A tryptophan on a loop, just past the end of a helix, is the most distinctive residue of this site on an aminoglycoside phosphotransferase from Actinomycetes. The helix carries a row of acidic side chains, and neighbouring loops add serine, histidine and proline.

Target sequence: MHPQLALALEPVLRDLRATGGPLPRVVPSDWPGDGGVAGAMLWHSDGSGSGISVVLDRPAAEQVAHVTDVVHDWVVEELWGTAPTNWPPCPGHPESHPLEVRRSGDAVEWVCPADGTAVRRVGDLG

Starting design, a 64-residue minibinder: MSERERIFRAAGRIILEETLAEGRAQGRIEDNIRYVFAMRLKRFARENGLDEYLDAVRALAFPR

In silico complex, binder last:
Amino acid sequence: MHPQLALALEPVLRDLRATGGPLPRVVPSDWPGDGGVAGAMLWHSDGSGSGISVVLDRPAAEQVAHVTDVVHDWVVEELWGTAPTNWPPCPGHPESHPLEVRRSGDAVEWVCPADGTAVRRVGDLG
Amino acid sequence: MSERERIFRAAGRIILEETLAEGRAQGRIEDNIRYVFAMRLKRFARENGLDEYLDAVRALAFPR
Repeated sequence: MHPQLALALEPVLRDLRATGGPLPRVVPSDWPGDGGVAGAMLWHSDGSGSGISVVLDRPAAEQVAHVTDVVHDWVVEELWGTAPTNWPPCPGHPESHPLEVRRSGDAVEWVCPADGTAVRRVGDLG
Repeated sequence: MSERERIFRAAGRIILEETLAEGRAQGRIEDNIRYVFAMRLKRFARENGLDEYLDAVRALAFPR
């Protein structure tokens, strides 16, 4: 796996491990086909999957925010049909909606989508 | 309305219908279903270069 993609993935994967969320099977892939982009596939338990990528040599917060958003999307789809999809749980609305990722400058945070309250930095759920 | 907006709205209609049908069949609460719809429409918009419509997704998911 390209080091920048691995570094961009690490915070959200750490959050999944710390909270017991489903972990994607991450398989490095040349699916983007471009030397300026690093890619992988995220495989679901049913054998379906989606692509994830990072534009190389961009600010770390940009890469982390994008990758976290894609992984979060994957997590919600993995839970759809079998479990509550509210990962990460919003403390103020634990049954209604999950937290969403937001970038604010160099910070990447889990926020409540209803009121914009920053709850925790991505990577710090545990 | 522009062709790009037409594409975004048509995708929104299809994704909403599918997500509502699936979520209701699973017994999920409406707010949760609509957040999943919003997530799916945002993914469609990013994948199709329609990022200018991302800010409109919440209003489509939770109309007054």

None of these binders was made or tested, so every structure and binding effect is a prediction.

At the start, the binder's first helix and the loop after it gather around that tryptophan, target W80, while its second helix offers arginines and a lysine to the target's D69, D73, E77 and E100. Each mutant is built on the best design so far, called the template, and compared with it. Residues numbered 69 and above belong to the target, and all the others mentioned belong to the binder.

## Mutant 1: R28I

The binder's loop residue R28 lies against target W80 and hydrogen bonds to the backbone of A83. With R28I in place, predicted binding falls. Isoleucine still touches W80, but its side chain cannot donate a hydrogen bond, and the lost link to A83 probably explains the drop. The starting design remains the template.

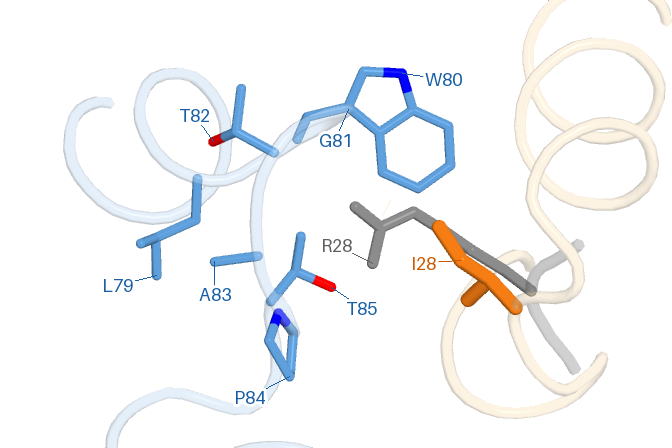
R28I beside target residues L79 to T85, with the old side chain in gray, the new one in orange and the target's residues in blue. Throughout, dashed lines are the polar contacts of just the one model drawn; the discussion ignores those that don't recur across predictions.

## Mutant 2: T19R

T19, on the binder's first helix, rests against W80. If T19R is tested, it is expected to come out far behind the template. The mutant has no reliably modelled position on the target, so there are no new contacts to inspect. A long, charged arginine may simply not fit where a small threonine does.

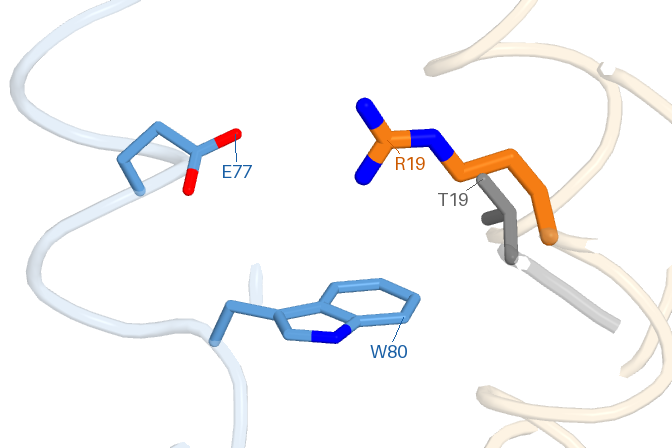
T19R with target residues E77 and W80.

## Mutant 3: Y35W+K42R

On the second helix, Y35 touches target H97, and K42 forms a salt bridge with E100. Relative to the template, predicted binding improves greatly for Y35W+K42R, which becomes the new template.

W35 keeps the H97 contact, reaches H72, V76, P98 and E100, and hydrogen bonds to E100. R42 preserves the salt bridge. Elsewhere, binder N32 gains a hydrogen bond to the S96 backbone, and R43 stops resting against D73. The broad indole ring is a plausible source of the gain, but this mutant cannot separate the two edits.

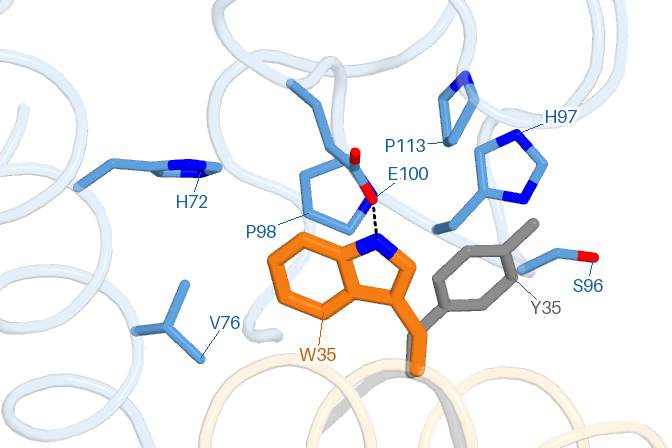
Y35W among target residues H72, V76, S96, H97, P98, E100 and P113.

## Mutant 4: F62W

F62 sits in the binder's tail and makes no lasting contact with the target. In terms of predicted binding, F62W is neither a clear gain nor a clear loss, and it is not kept. The tryptophan also stays away from the interface, which probably explains why the larger ring matters so little. A new hydrogen bond from binder D31 to S96 brings no evident benefit.

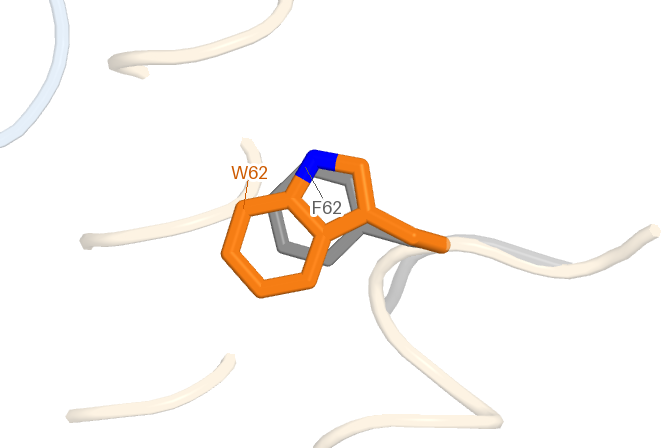
F62W, with no target residue near enough to be drawn.

## Mutant 5: E22D+R40A

E22, on the first helix, lies against W80 and hydrogen bonds to it, while R40, on the second, forms a salt bridge with E77. When the binder is modified by E22D+R40A, its computed affinity falls sharply. No dependable bound arrangement emerges. Aspartate has less reach than glutamate and alanine cannot form a salt bridge, so either edit, or both, could be responsible.

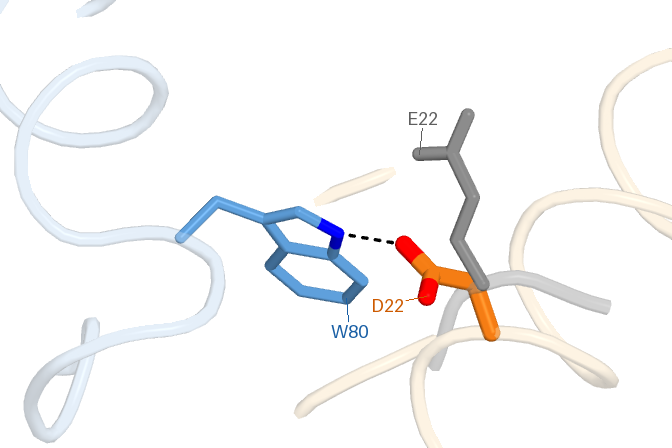
E22D next to target W80.

## Mutant 6: R42H+R58V

R42 pairs with target E100, and R58, on the third helix, just grazes P113. The binder with R42H+R58V is predicted to be a much weaker hit than the template.

H42 only brushes D69, and V58 has no stable contact. W35 also trades H72, V76 and P98 for P113 and a hydrogen bond to H97. Histidine is shorter than arginine and mostly neutral, making the lost salt bridge a likely cause, though R58V may share the blame.

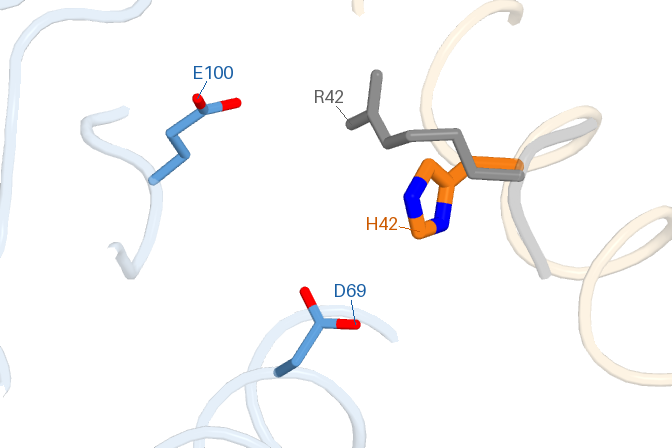
R42H with target residues D69 and E100.

## Mutant 7: E22V+Q26L

Both first-helix residues touch W80. E22 also hydrogen bonds to it, and Q26 to the G81 backbone. With E22V+Q26L in place, modelled binding falls. Valine and leucine still meet W80, but both hydrogen bonds disappear, and a new one from binder R28 to the W80 backbone apparently does not compensate. The edge of this loop seems to prefer polar partners.

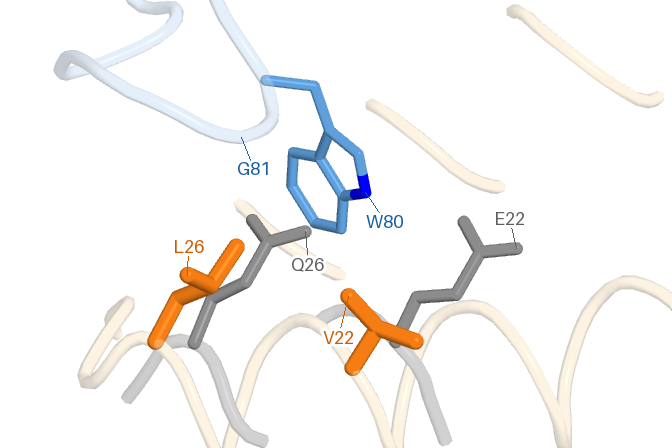
E22V+Q26L beside target W80 and G81.

## Mutant 8: T19Y+N32Y

T19 touches W80, while N32, early in the second helix, hydrogen bonds to T85 and the S96 backbone. If tested, T19Y+N32Y is expected to finish far behind the template. The binder cannot be placed on the target with any certainty. Two bulky rings replacing small polar side chains suggest crowding, but there are no contacts to show where.

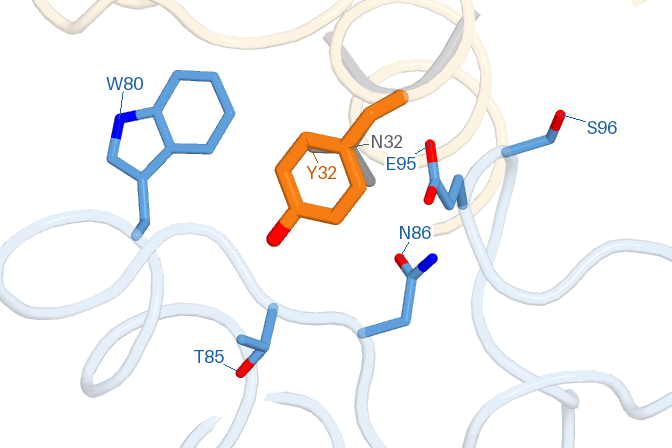
N32Y among target residues W80, T85, N86, E95 and S96.

## Mutant 9: D31E

D31, near the start of the second helix, makes only glancing contact with S96. Relative to the template, predicted binding deteriorates with D31E. The longer glutamate lies against S96 and hydrogen bonds to both S96 and H97, but its neighbour N32 loses a hydrogen bond to the S96 backbone. The displaced bond may be worth more than the new ones, although the contacts alone do not settle it.

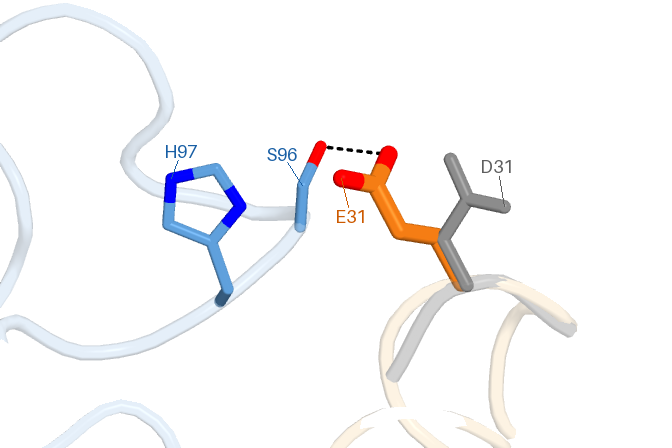
D31E with target residues S96 and H97.

## Mutant 10: E22L+R40F

E22 supplies a hydrogen bond to W80, and R40 the salt bridge to E77. In terms of computed binding, E22L+R40F is a large step backward from the template.

L22 touches W80, and F40 spreads across V76, E77 and W80, but both polar links are gone. Binder Q26 also loses W80, and W35 shifts its contacts. The extra nonpolar surface probably cannot pay for covering the charged E77 without a partner, though the two edits are not separated.

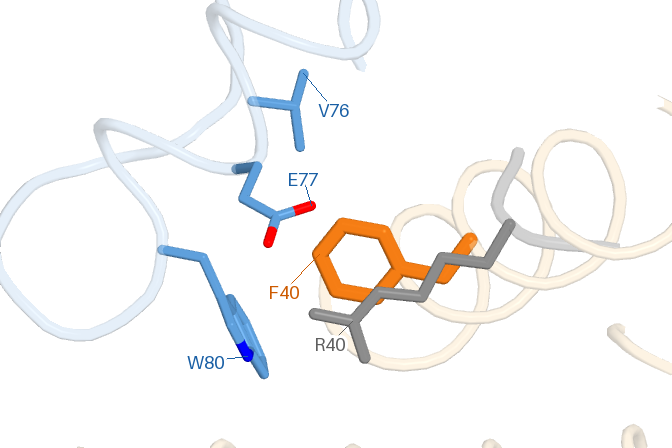
R40F with target residues V76, E77 and W80.

## Mutant 11: R28S

In the current template, R28 leans on W80 and hydrogen bonds to the backbones of L79 and A83. The binder with R28S is a weaker predicted hit than the template.

Serine keeps a W80 contact but makes neither backbone bond. W35 loses its hold on E100, while new salt bridges join R42 to D69 and R58 to E100. Together with R28I, this suggests that the position needs both reach and a hydrogen bond donor.

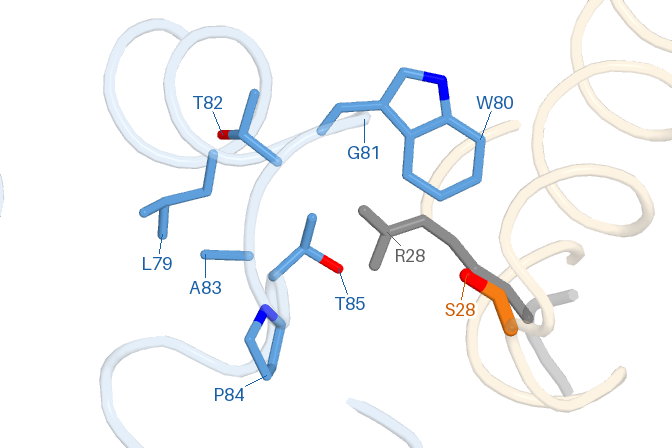
R28S beside target residues L79 to T85.

## Mutant 12: G23Q+W35V

G23, on the first helix, scarcely reaches W80, whereas W35 spans H72, V76, H97, P98 and E100. Modifying the binder with G23Q+W35V makes its predicted affinity fall steeply.

Q23 now lies against W80, and V35 retains only V76 and P98. The binder shifts on the target, losing the hydrogen bonds from E22 to W80 and from Q26 to G81. Added bulk at 23, the missing ring at 35, or both could drive that movement.

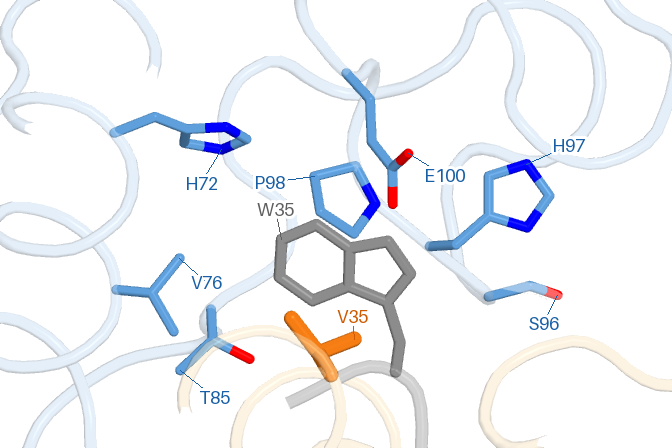
W35V among target residues H72, V76, T85, S96, H97, P98 and E100.

## Mutant 13: V36H

V36, on the second helix, touches W80. With V36H in place, predicted binding rises strongly, and this mutant becomes the template.

Histidine lies against both V76 and W80 and hydrogen bonds to E77. A compact ring with polar nitrogens seems well suited to this border between nonpolar and acidic surfaces. W35 also resettles, which may contribute: it leaves H72, V76 and P98, meets P113, and hydrogen bonds to S96 and H97.

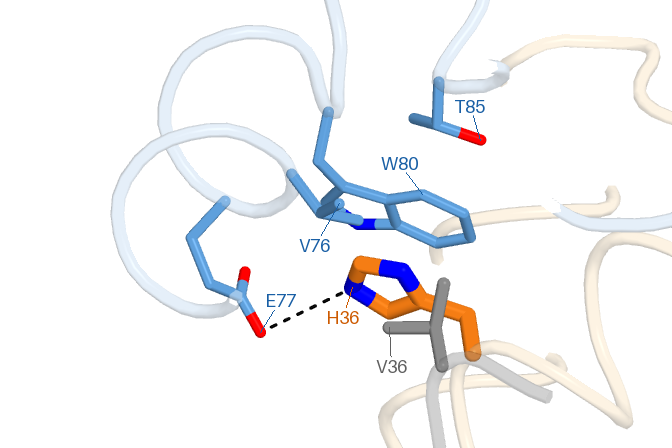
V36H with target residues V76, E77, W80 and T85.

## Mutant 14: M39N+R58T

M39 stretches from the second helix across D73, V76 and E77. In the new template, R58 touches A114 and hydrogen bonds to the backbones of P113 and A114. In a test, M39N+R58T is predicted to come out far behind the template.

N39 hydrogen bonds to D73 but gives up methionine's broad contact, and T58 has no lasting hold on the target. Either loss could account for the drop.

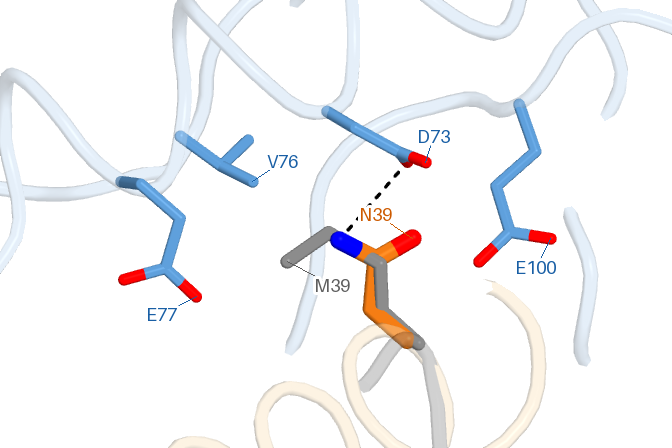
M39N with target residues D73, V76, E77 and E100.

## Mutant 15: R40L

R40 still forms its salt bridge with E77. Relative to the template, computed binding deteriorates badly with R40L. Leucine hardly reaches E77, and the losses spread: H36 no longer hydrogen bonds to E77, nor W35 to S96, and binder I33 leaves W80. This single edit suggests that the arginine both balances E77's charge and steadies the surrounding contacts.

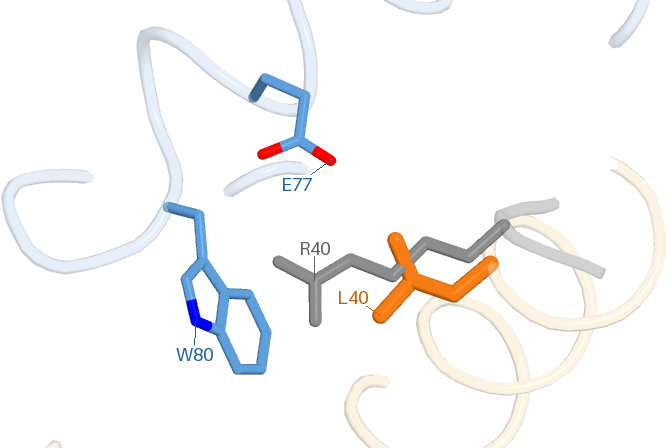
R40L next to target E77 and W80.

## Mutant 16: W35N

W35 now rests against H97, P113 and A114 and hydrogen bonds to S96 and H97. For predicted binding, W35N is a big step backward. Asparagine keeps only a contact with H97, and N32 loses a hydrogen bond to the S96 backbone. Some new contacts along the target helix do not make up for this, probably because a small amide cannot bridge two loops as the indole does.

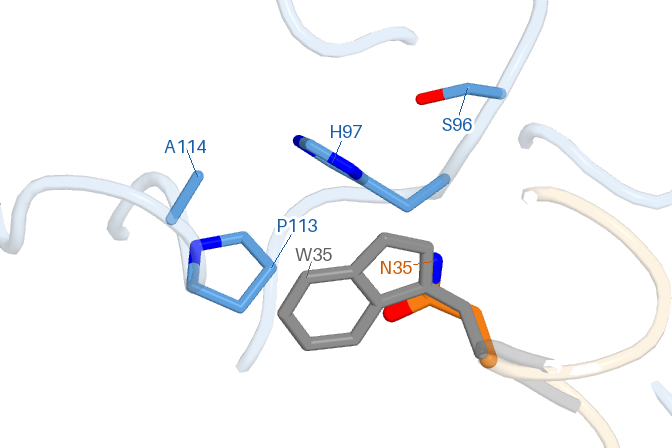
W35N with target residues S96, H97, P113 and A114.

## Mutant 17: T19Y+H36W

T19 and H36 both touch W80, and H36 also meets V76 and hydrogen bonds to E77. Once the binder is modified by T19Y+H36W, its modelled affinity drops sharply. No trustworthy structure of the complex results. Two larger rings may overcrowd W80. Every enlargement of T19 so far has ended this way, so the mutant says little about H36W alone.

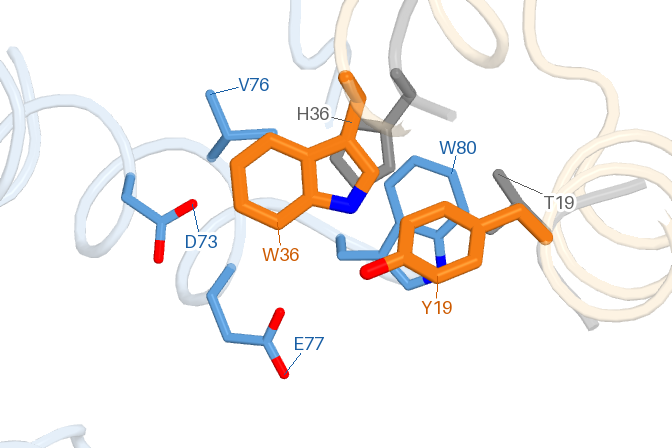
T19Y+H36W with target residues D73, V76, E77 and W80.

## Mutant 18: R58F

R58 reaches from the third helix to hydrogen bond with the backbones of P113 and A114. The binder with R58F is expected to be a weaker hit than the template. Phenylalanine finds no stable contact, I33 leaves W80, and W35 loses its hydrogen bond to S96. New polar contacts from D31, R42 and R46 apparently fail to offset these changes and the lost backbone bonds.

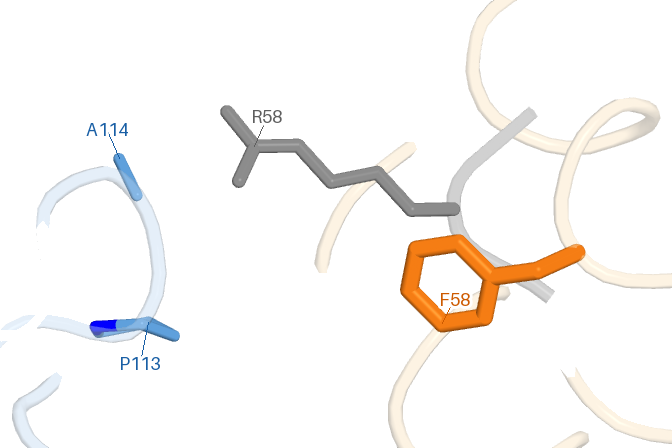
R58F beside target P113 and A114.

## The resulting design

The best design overall is mutant 13, which carries Y35W+V36H+K42R. It is predicted to bind far better than the starting design, and its interface is modelled with confidence.

Final sequence: MSERERIFRAAGRIILEETLAEGRAQGRIEDNIRWHFAMRLRRFARENGLDEYLDAVRALAFPR

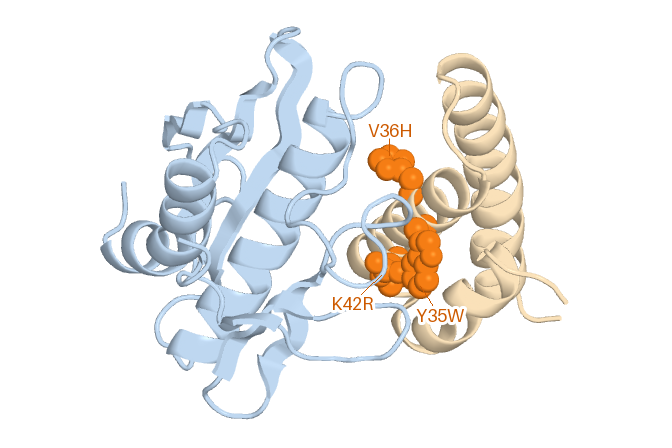
The whole final complex, with the target in pale blue, the binder in pale orange and the side chains of Y35W+V36H+K42R as orange spheres.

## What this target wants

The predictions favor two rings on the binder's second helix: a tryptophan at 35, broad enough to link the target's H97 and P113 loops, and a histidine at 36, which touches V76 and W80 while hydrogen bonding to E77. They also favor positive charges facing the target's acids. The evidence is clearest for R40 opposite E77. R42 opposite E100 and the flexible, nonpolar M39 are supported only by paired edits.

Around W80, the predictions favor a small residue such as threonine at 19 and side chains that combine contact with hydrogen bonding, as E22, Q26 and R28 do. The target's loop backbone offers further holds, reached by arginines at 28 and 58 and by N32.

The predictions argue against adding bulk at 19, shrinking the ring at 35, and trading a salt bridge or backbone hydrogen bond for a purely nonpolar side chain. Even an added hydrogen bond, as at position 31, may be a poor bargain if it costs a neighbour its own.